User: The target is a bacterial plasmid stabilization system protein, and the binder is a nanobody. Here are the two sequences, each numbered straight along its chain.

Target: MKRYQVRMVSDAERDIFEICQYLMNAVSRAKAEQVFTQLEEASKRLANMPERGHFPPELERLGIHEYREIHSGIYRMIYEIAGDGVLIHAVLDSRRDLHDLLFHRLLRDEVA
Starting nanobody: EVQLVESGGGLVQAGGSLRLSCVASGITLDNNPNAWYRQPPGNERDWVATIIRRRRFYADSVKGRFTVSRDNAKNTLYLQMNSLEPEDTATYYCWDLQNKIWGQGTLVTVSS

Folding the sequences together gives this model.
Amino acid sequence: MKRYQVRMVSDAERDIFEICQYLMNAVSRAKAEQVFTQLEEASKRLANMPERGHFPPELERLGIHEYREIHSGIYRMIYEIAGDGVLIHAVLDSRRDLHDLLFHRLLRDEVA
Amino acid sequence: EVQLVESGGGLVQAGGSLRLSCVASGITLDNNPNAWYRQPPGNERDWVATIIRRRRFYADSVKGRFTVSRDNAKNTLYLQMNSLEPEDTATYYCWDLQNKIWGQGTLVTVSS
Repeated sequence: MKRYQVRMVSDAERDIFEICQYLMNAVSRAKAEQVFTQLEEASKRLANMPERGHFPPELERLGIHEYREIHSGIYRMIYEIAGDGVLIHAVLDSRRDLHDLLFHRLLRDEVA
Repeated sequence: EVQLVESGGGLVQAGGSLRLSCVASGITLDNNPNAWYRQPPGNERDWVATIIRRRRFYADSVKGRFTVSRDNAKNTLYLQMNSLEPEDTATYYCWDLQNKIWGQGTLVTVSS
């Protein structure tokens, strides 16, 4: 059974922090803790069979297969598989379009 | 007022080449995601190629035969199509993701 090392980039950690801050202010500390635990468990599941995540539709229609996603509640967790590792790049509300993320965070010019 | 206009389609024999152009007016293509799609007769529109800044992505069916490029000075997107096959017969469309607009299409017919 192949196990992957799961890590998050700092932008993904910030995404989770912002989600939890919003929930604490708008709902409750209990809800924020529940969602944090839920997202942490989802990230740990990526250590086993990360290929089961699907391609984000926004990226797939542009032929971009570098990233995958899984859902945890209303949240989308965007990641890449690199060798024996999984790198989580973003956590966002399912209602958000990936266009801004694609242009600013995921696909940068390597030559510029 | 904002337009994408494709040209360069026509009838070509199998093994031949065509270069499609997509001229933008009312918007600037520079650095924005642009794509080529095609619609074979009686079928749905399929993704062909994408250019994002300097990165280029291709459908498996056209890799090594087609090249997408952009000339920012002319505000024009190109698709160089080599080693054409009858299965490449379709109406070809350019797409601008930021403004969510299609061109009107240019017909490519590849005869055996």

Every structure and every verdict on binding here is a model's prediction; no laboratory measurement supports them. The starting nanobody is the first reference. What does the edit R to K at position 55, in CDR2, do?

Model: This variant is less likely to bind, by the model. In the reference, R55 forms a salt bridge with the target's E66. K55 is also positively charged, yet the model gives no reliable placement for the variant, so its contacts can't be read. Charge alone doesn't explain the drop. The reference keeps R55.

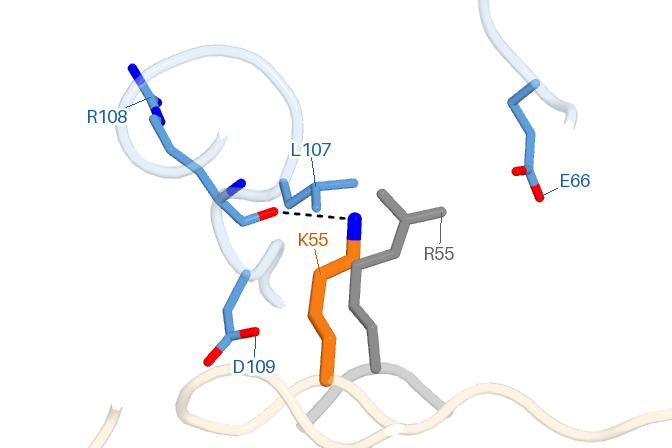
R to K at position 55, with the old side chain in gray, the new one in orange, and target residues E66, L107, R108 and D109 in blue. The close-ups each come from a single predicted structure, whose polar contacts are dashed; the text counts only contacts that most of the models share.

User: At the same position, what about R to Y at position 55?

Model: It ranks worse than the reference. Again the variant has no dependable pose, so only the old contact is known: the salt bridge from R55 to the target's E66. Tyrosine is large and can form hydrogen bonds, but it has no positive charge to pair with that acid, which probably contributes to the loss. R55 stays.

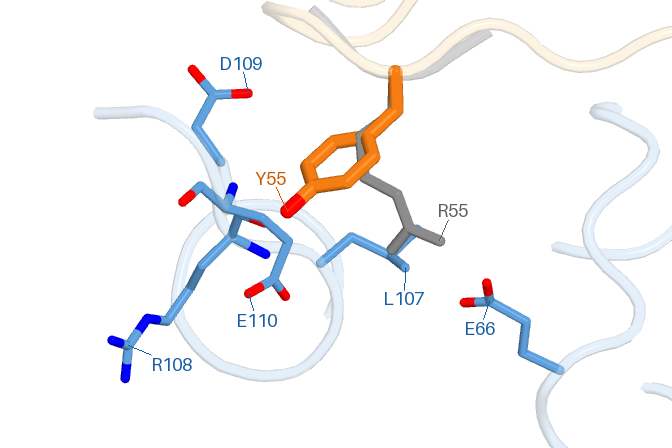
R to Y at position 55, laid onto the earlier design's pose, near target residues E66, L107, R108, D109 and E110.

User: Further along CDR2, what happens with F to Y at position 57?

Model: This is a predicted gain, and Y57 is carried forward. F57 packs against the target's I64. Y57 keeps that packing, also touches E66, and adds a hydrogen bond to it. Nearby, the binder's R53 now packs on F103 and its R55 on L107. The likely benefit is that tyrosine keeps the aromatic ring for the greasy neighbor while its hydroxyl offers something polar to the acid.

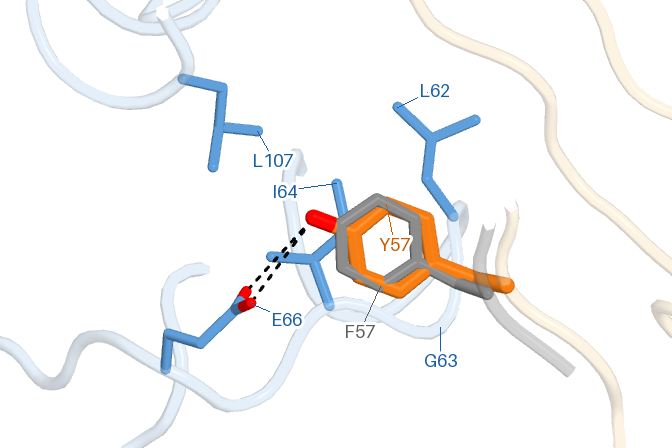
F to Y at position 57, beside target residues L62, G63, I64, E66 and L107.

User: Now four CDR2 edits together: I to L at position 52, R to E at position 53, R to S at position 55, and Y to F at position 57. How does that variant fare?

Model: Predicted affinity is far lower than for the reference. Before the edits, I52 lightly touches the target's I64, L102, F103 and L107. R53 hydrogen-bonds to the backbone of F103 and packs on F103 and D109. R55 forms salt bridges with E66 and E110, and Y57 hydrogen-bonds to E66. The variant has no trustworthy pose to compare. The set removes two positive charges and adds a negative one near target acids, a plausible cause, but the four edits can't be separated. None is kept.

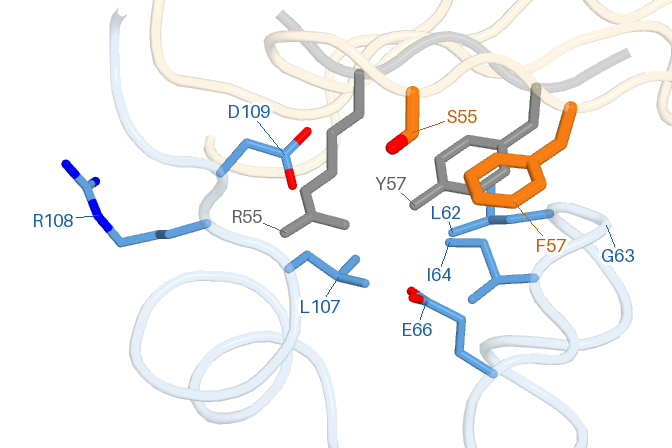
Y to F at position 57 and R to S at position 55, near target residues L62, G63, I64, E66, L107, R108 and D109.

User: Moving to the other loops, what do N to F at position 32, in CDR1, and Q to Y at position 98, in CDR3, do together?

Model: The pair makes a poorer predicted binder. In the reference, N32 only grazes the target's F103, and Q98 has no lasting contact. Both replacements are bulky aromatics, and the model can't place the variant with confidence. The extra bulk may fit badly here, though nothing shows which edit matters more. N32 and Q98 remain.

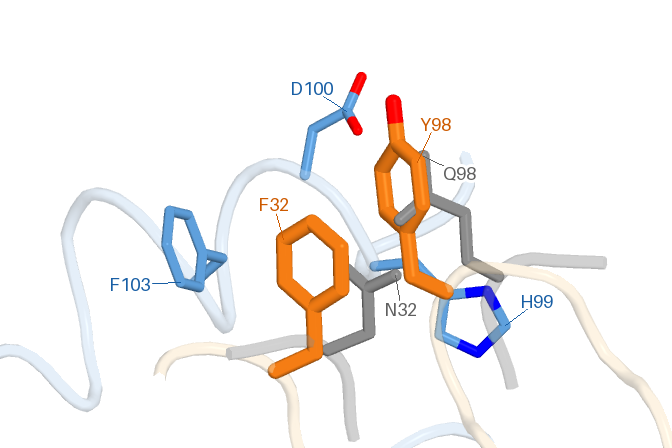
N to F at position 32 and Q to Y at position 98, with target residues H99, D100 and F103.

User: Also in CDR3, what about L to V at position 97?

Model: This variant is more likely to bind, by the model, so V97 joins the reference. The contacts barely register the change: both L97 and V97 pack on the target's L62 and H99. Valine is the smaller of the two and still greasy, so a slightly easier fit is possible, but the contact list doesn't prove it.

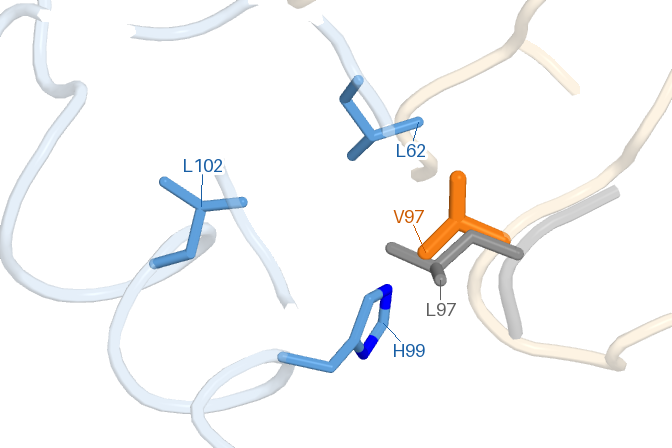
L to V at position 97, against target residues L62, H99 and L102.

User: Back in CDR2, what do R to M at position 55 and Y to R at position 57 do as a pair?

Model: The model marks this as a loss. R55 had a salt bridge with the target's E66, packing on L107, and a hydrogen bond to the backbone of R108; M55 only packs, on I64 and L107. R57 does form salt bridges with E66 and E110, but the tyrosine's packing on I64 goes. Elsewhere, the binder's W47 loses its hydrogen bond to the backbone of L62. Moving the positive charge from 55 to 57 apparently doesn't make up for what disappears, though the edits aren't tested apart. The reference is unchanged.

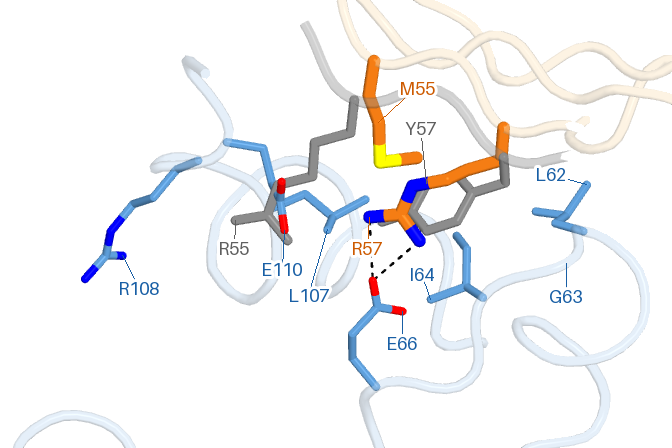
Y to R at position 57 and R to M at position 55, around target residues L62, G63, I64, E66, L107, R108 and E110.

User: Consider four edits across three loops: P to I at position 33 in CDR1, R to H at position 53 and R to K at position 55 in CDR2, and V to A at position 97 in CDR3. What is the result?

Model: Together they rank better, and all four are carried forward. P33 makes only slight contact with the target's H99 and F103, whereas I33 packs on L62, H99, L102 and F103. H53 packs on F103, R108 and D109 and hydrogen-bonds to the backbone of F103, where R53 packed on F103 alone. K55 keeps the packing on L107 but shows no salt bridge with E66. A97 touches H99 but no longer L62, and the binder's Q98 lets go of H99.

The broader greasy contact from I33 is a likely contributor, but the credit belongs to the set. K55 lost when tried alone on the starting design, so its effect may depend on its surroundings.

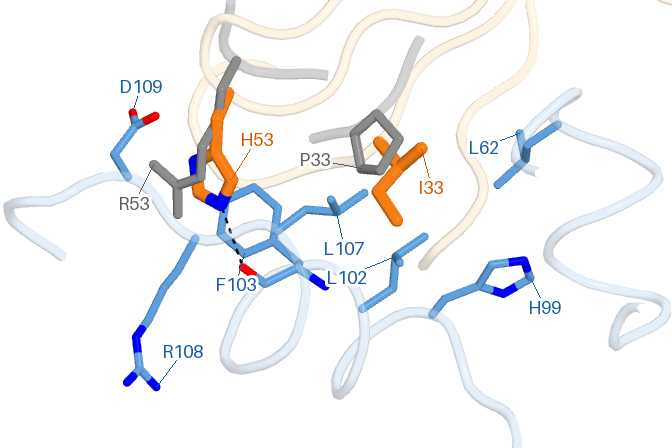
R to H at position 53 and P to I at position 33, with target residues L62, H99, L102, F103, L107, R108 and D109.

User: What does T to N at position 50, at the start of CDR2, do?

Model: It is a much poorer predicted binder. T50 packs on the target's L62 and hydrogen-bonds to that residue's backbone. With N50, the model no longer settles on a credible pose. Asparagine can also hydrogen-bond, so polarity isn't the issue; its larger, more polar side chain may suit the spot beside a leucine less well. T50 stays.

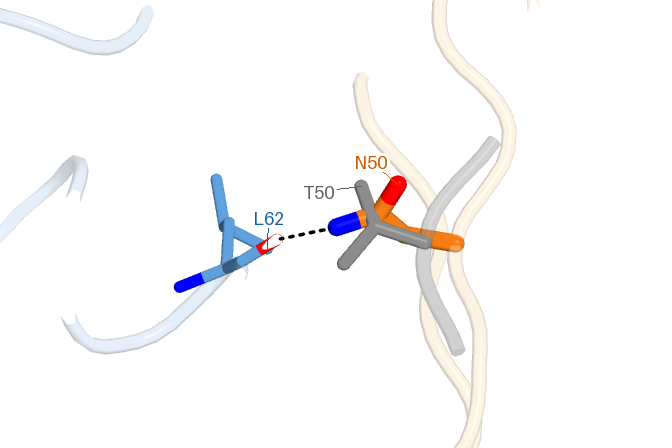
T to N at position 50, next to target residue L62.

User: Another set of four: N to G at position 32, I to L at position 52, Y to H at position 57, and A to P at position 97. How does it compare?

Model: It falls far below the reference in the predictions. G32 still just brushes the target's F103, as N32 did. L52 packs on L107 but gives up L102 and F103. H57 has only faint contact around I64 and E66, without Y57's hydrogen bond to E66. P97 packs on L62 as well as H99.

There are gains too: the binder's H53 reaches E110 and V111, and K55 forms a salt bridge with E110. But H53 loses F103 entirely, and I33 loses H99. Weaker contact with the greasy patch around F103 fits the result, without singling out one edit. All four are dropped.

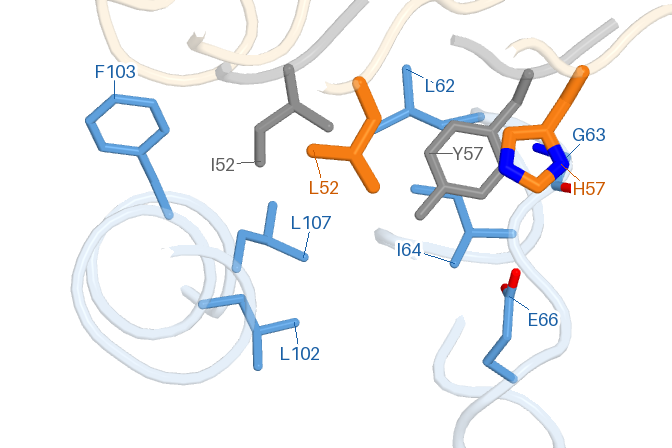
Y to H at position 57 and I to L at position 52, near target residues L62, G63, I64, E66, L102, F103 and L107.

User: What about N to Y at position 31, H to W at position 53, Y to R at position 57, and Q to H at position 98, all at once?

Model: By the model, this variant is far less likely to bind. In the reference, N31 packs on the target's F103; H53 packs on F103, R108 and D109 and hydrogen-bonds to F103's backbone; Y57 packs on I64 and E66 and hydrogen-bonds to E66. Q98 makes only passing contact with H99, D100 and F103. None of the replacements can be placed reliably. Two much larger aromatics at 31 and 53 could crowd the region near F103, but the set doesn't isolate that. The reference stands.

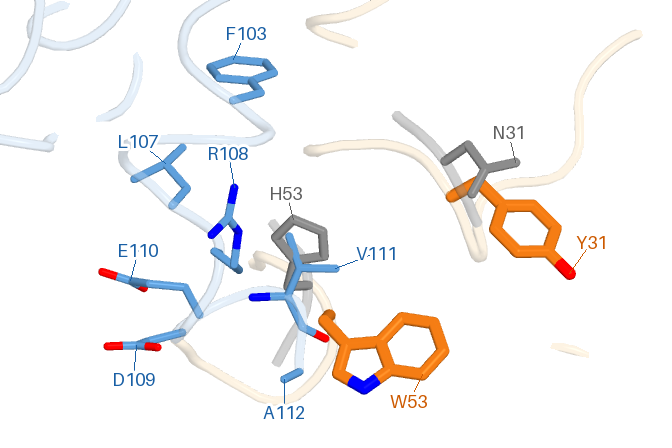
H to W at position 53 and N to Y at position 31, around target residues F103, L107, R108, D109, E110, V111 and A112.

User: And K to D at position 55?

Model: Predicted affinity drops sharply. K55 packs on the target's L107, with the acid E66 close to this part of the loop. The variant yields no pose worth reading. Because this edit stands alone, the loss belongs to it, and a negative charge facing acidic residues would likely be repelled. K55 is retained.

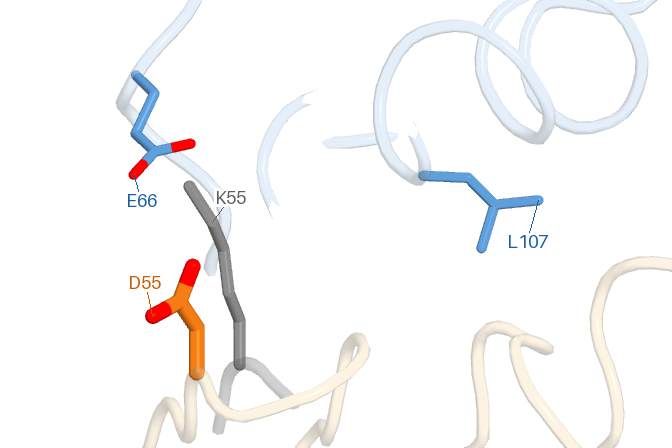
K to D at position 55, by target residues E66 and L107.

User: What do D to N at position 30, I to E at position 33, I to Y at position 52, and Y to Q at position 57 do together?

Model: The combination is a large predicted loss. D30 barely meets the target's F103, but the other three positions do more: I33 packs on L62, H99, L102 and F103; I52 on L102, F103 and L107; and Y57 on I64 and E66, with a hydrogen bond to E66. The model finds no convincing pose for the variant. Putting a charged glutamate where I33 sits among greasy residues is one probable problem, though the edits aren't separated. Nothing is carried over.

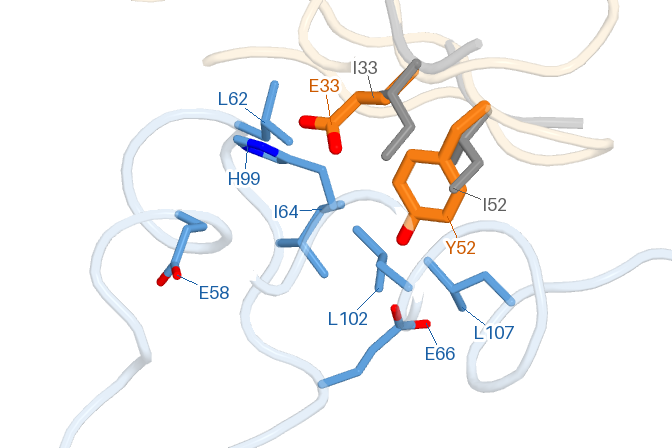
I to Y at position 52 and I to E at position 33, laid onto the earlier design's pose, with target residues E58, L62, I64, E66, H99, L102 and L107.

User: How about I to F at position 52 with K to R at position 100, in CDR3?

Model: This pair ranks worse. R100 keeps the salt bridge that K100 makes with the target's D97. F52, however, holds no lasting contact, where I52 packed on L102, F103 and L107. The binder's H53 also loses F103, and I33 loses H99, while Y57 gains G63 and Q98 gains F103. The larger aromatic ring at 52 seems not to fit the space the isoleucine used, though both edits were made together. I52 and K100 stay.

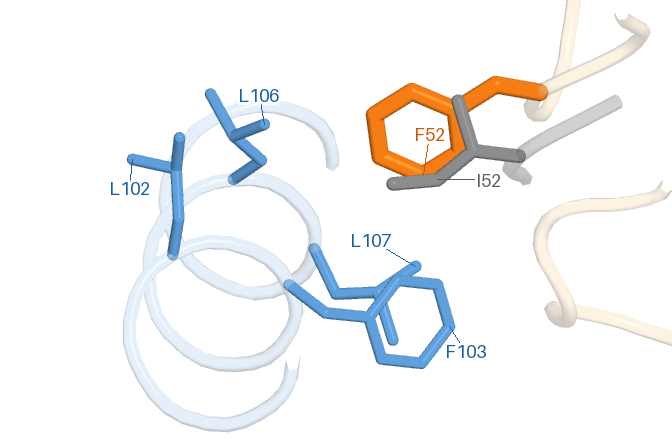
I to F at position 52, near target residues L102, F103, L106 and L107.

User: What does A to F at position 97 do?

Model: It ranks far worse, despite touching more of the target itself. A97 packs on H99; F97 packs on H99 and L62, and its backbone hydrogen-bonds to H99. Around it, though, the binder's I33 loses H99 and L102, and I52 trades L102 for I64, while Q98 picks up F103. A bulky side chain here probably disturbs its neighbors' packing. A97 remains in the reference.

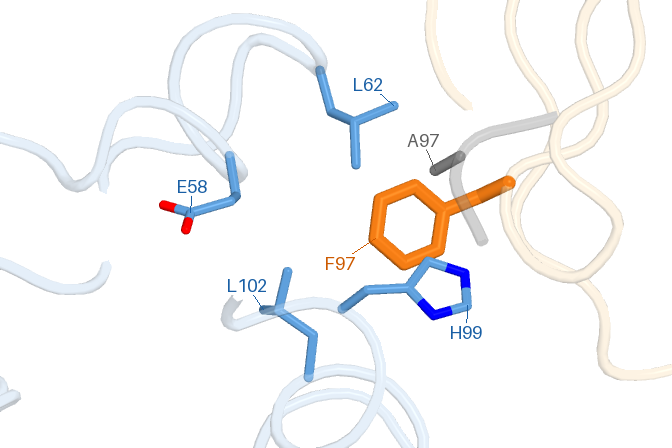
A to F at position 97, with target residues E58, L62, H99 and L102.

User: In CDR1, what about D to R at position 30 together with N to T at position 32?

Model: The pair is a better predicted binder, and both edits enter the reference. The contacts don't explain why: D30 and N32 each graze the target's F103, and so do R30 and T32. The change from negative to positive charge at 30 may help, but that is a guess, and the share due to each edit is unknown.

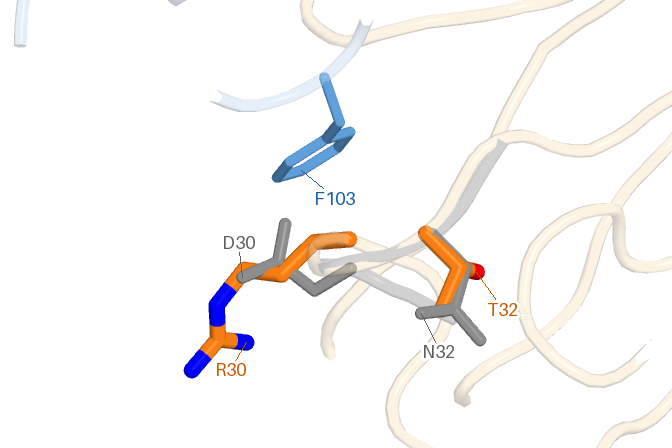
N to T at position 32 and D to R at position 30, near target residue F103.

User: What do I to L at position 33 and R to M at position 54, in CDR2, do as a pair?

Model: Here the prediction is a loss. L33 packs on the target's L62 and L102 but misses H99 and F103, which I33 also covers. R54 forms a salt bridge with D109 and packs on V111; M54 keeps packing on D109 and a hydrogen bond to it from its own backbone, but has no charge to offer. Losing that charge pairing is a reasonable suspect, alongside the narrower packing at 33. I33 and R54 stay.

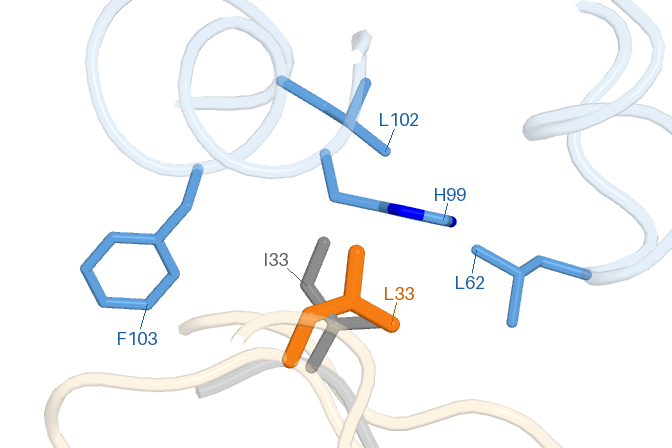
I to L at position 33, beside target residues L62, H99, L102 and F103.

User: And K to S at position 100?

Model: The model sees practically no difference. K100 has a salt bridge with the target's D97, while S100 has no stable contact at all. That suggests this salt bridge, probably at the interface's edge, adds little to predicted binding. With no gain, the reference keeps K100.

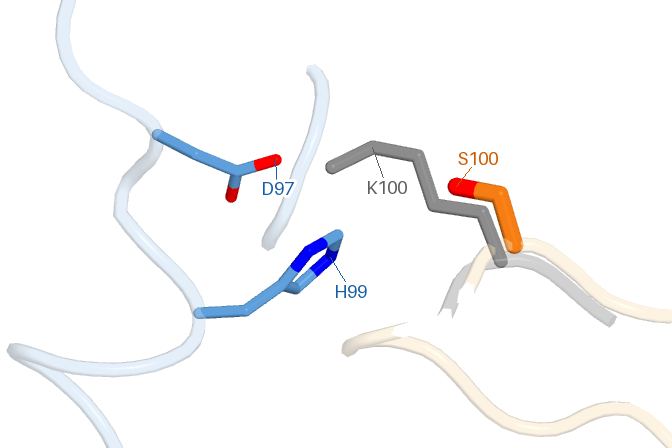
K to S at position 100, near target residues D97 and H99.

User: Which sequence is the best overall, then, and how does it compare with the start?

Model: The best is the reference as it now stands, with R30, T32, I33, H53, K55, Y57 and A97 in place of the original residues. It ranks far better than the starting nanobody, and its predicted interface is confident. In this final model, K55 again forms a salt bridge with the target's E66.

Final nanobody: EVQLVESGGGLVQAGGSLRLSCVASGITLRNTINAWYRQPPGNERDWVATIIHRKRYYADSVKGRFTVSRDNAKNTLYLQMNSLEPEDTATYYCWDAQNKIWGQGTLVTVSS

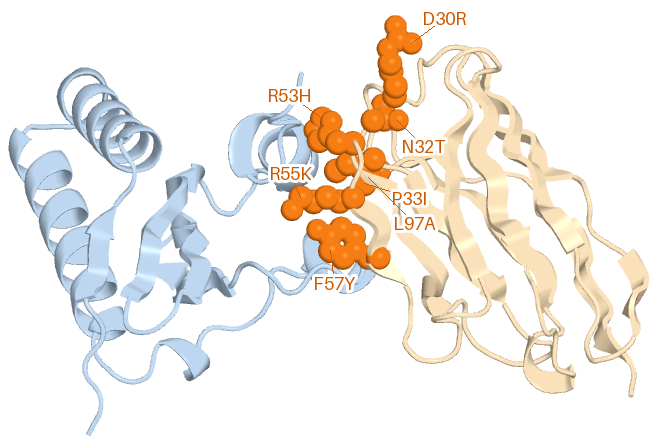
The whole final complex, with the target in pale blue, the binder in pale orange, and the side chains that differ from the start as orange spheres.

User: What does this target want from a binder?

Model: The predictions favor greasy side chains of the right shape over the target's L62, H99, L102, F103 and L107, flanked by groups that answer its acids.

At 33 and 52, isoleucine serves best so far. Leucine, glutamate, tyrosine and phenylalanine at one or the other all appear in losing variants, though always with other edits. At 97, small is favored: valine wins alone, alanine wins within a set, and phenylalanine alone loses badly. T50 should stay, since asparagine alone is a large predicted loss.

Position 57 wants tyrosine, which packs on I64 and hydrogen-bonds to E66. It beats phenylalanine directly; arginine, histidine and glutamine appear only in losing sets. Position 55 favors a positive charge near E66. Tyrosine and aspartate each lose alone, but lysine loses in the starting design and later belongs to a winning set, so context matters.

H53 and R54 cover the F103 to V111 stretch; histidine's advantage at 53 comes only from a set, and R54's salt bridge with D109 looks worth keeping. R30 and T32 help as a pair, for unclear reasons. K100 appears replaceable. The framework's Y37 and W47 hydrogen-bond to the backbones of R61 and L62; neither has been varied, so keeping them is simply the cautious choice.

What to avoid, by these predictions, is acid facing E66, bulk at 97, and trading the greasy core for extra charge pairs at the rim.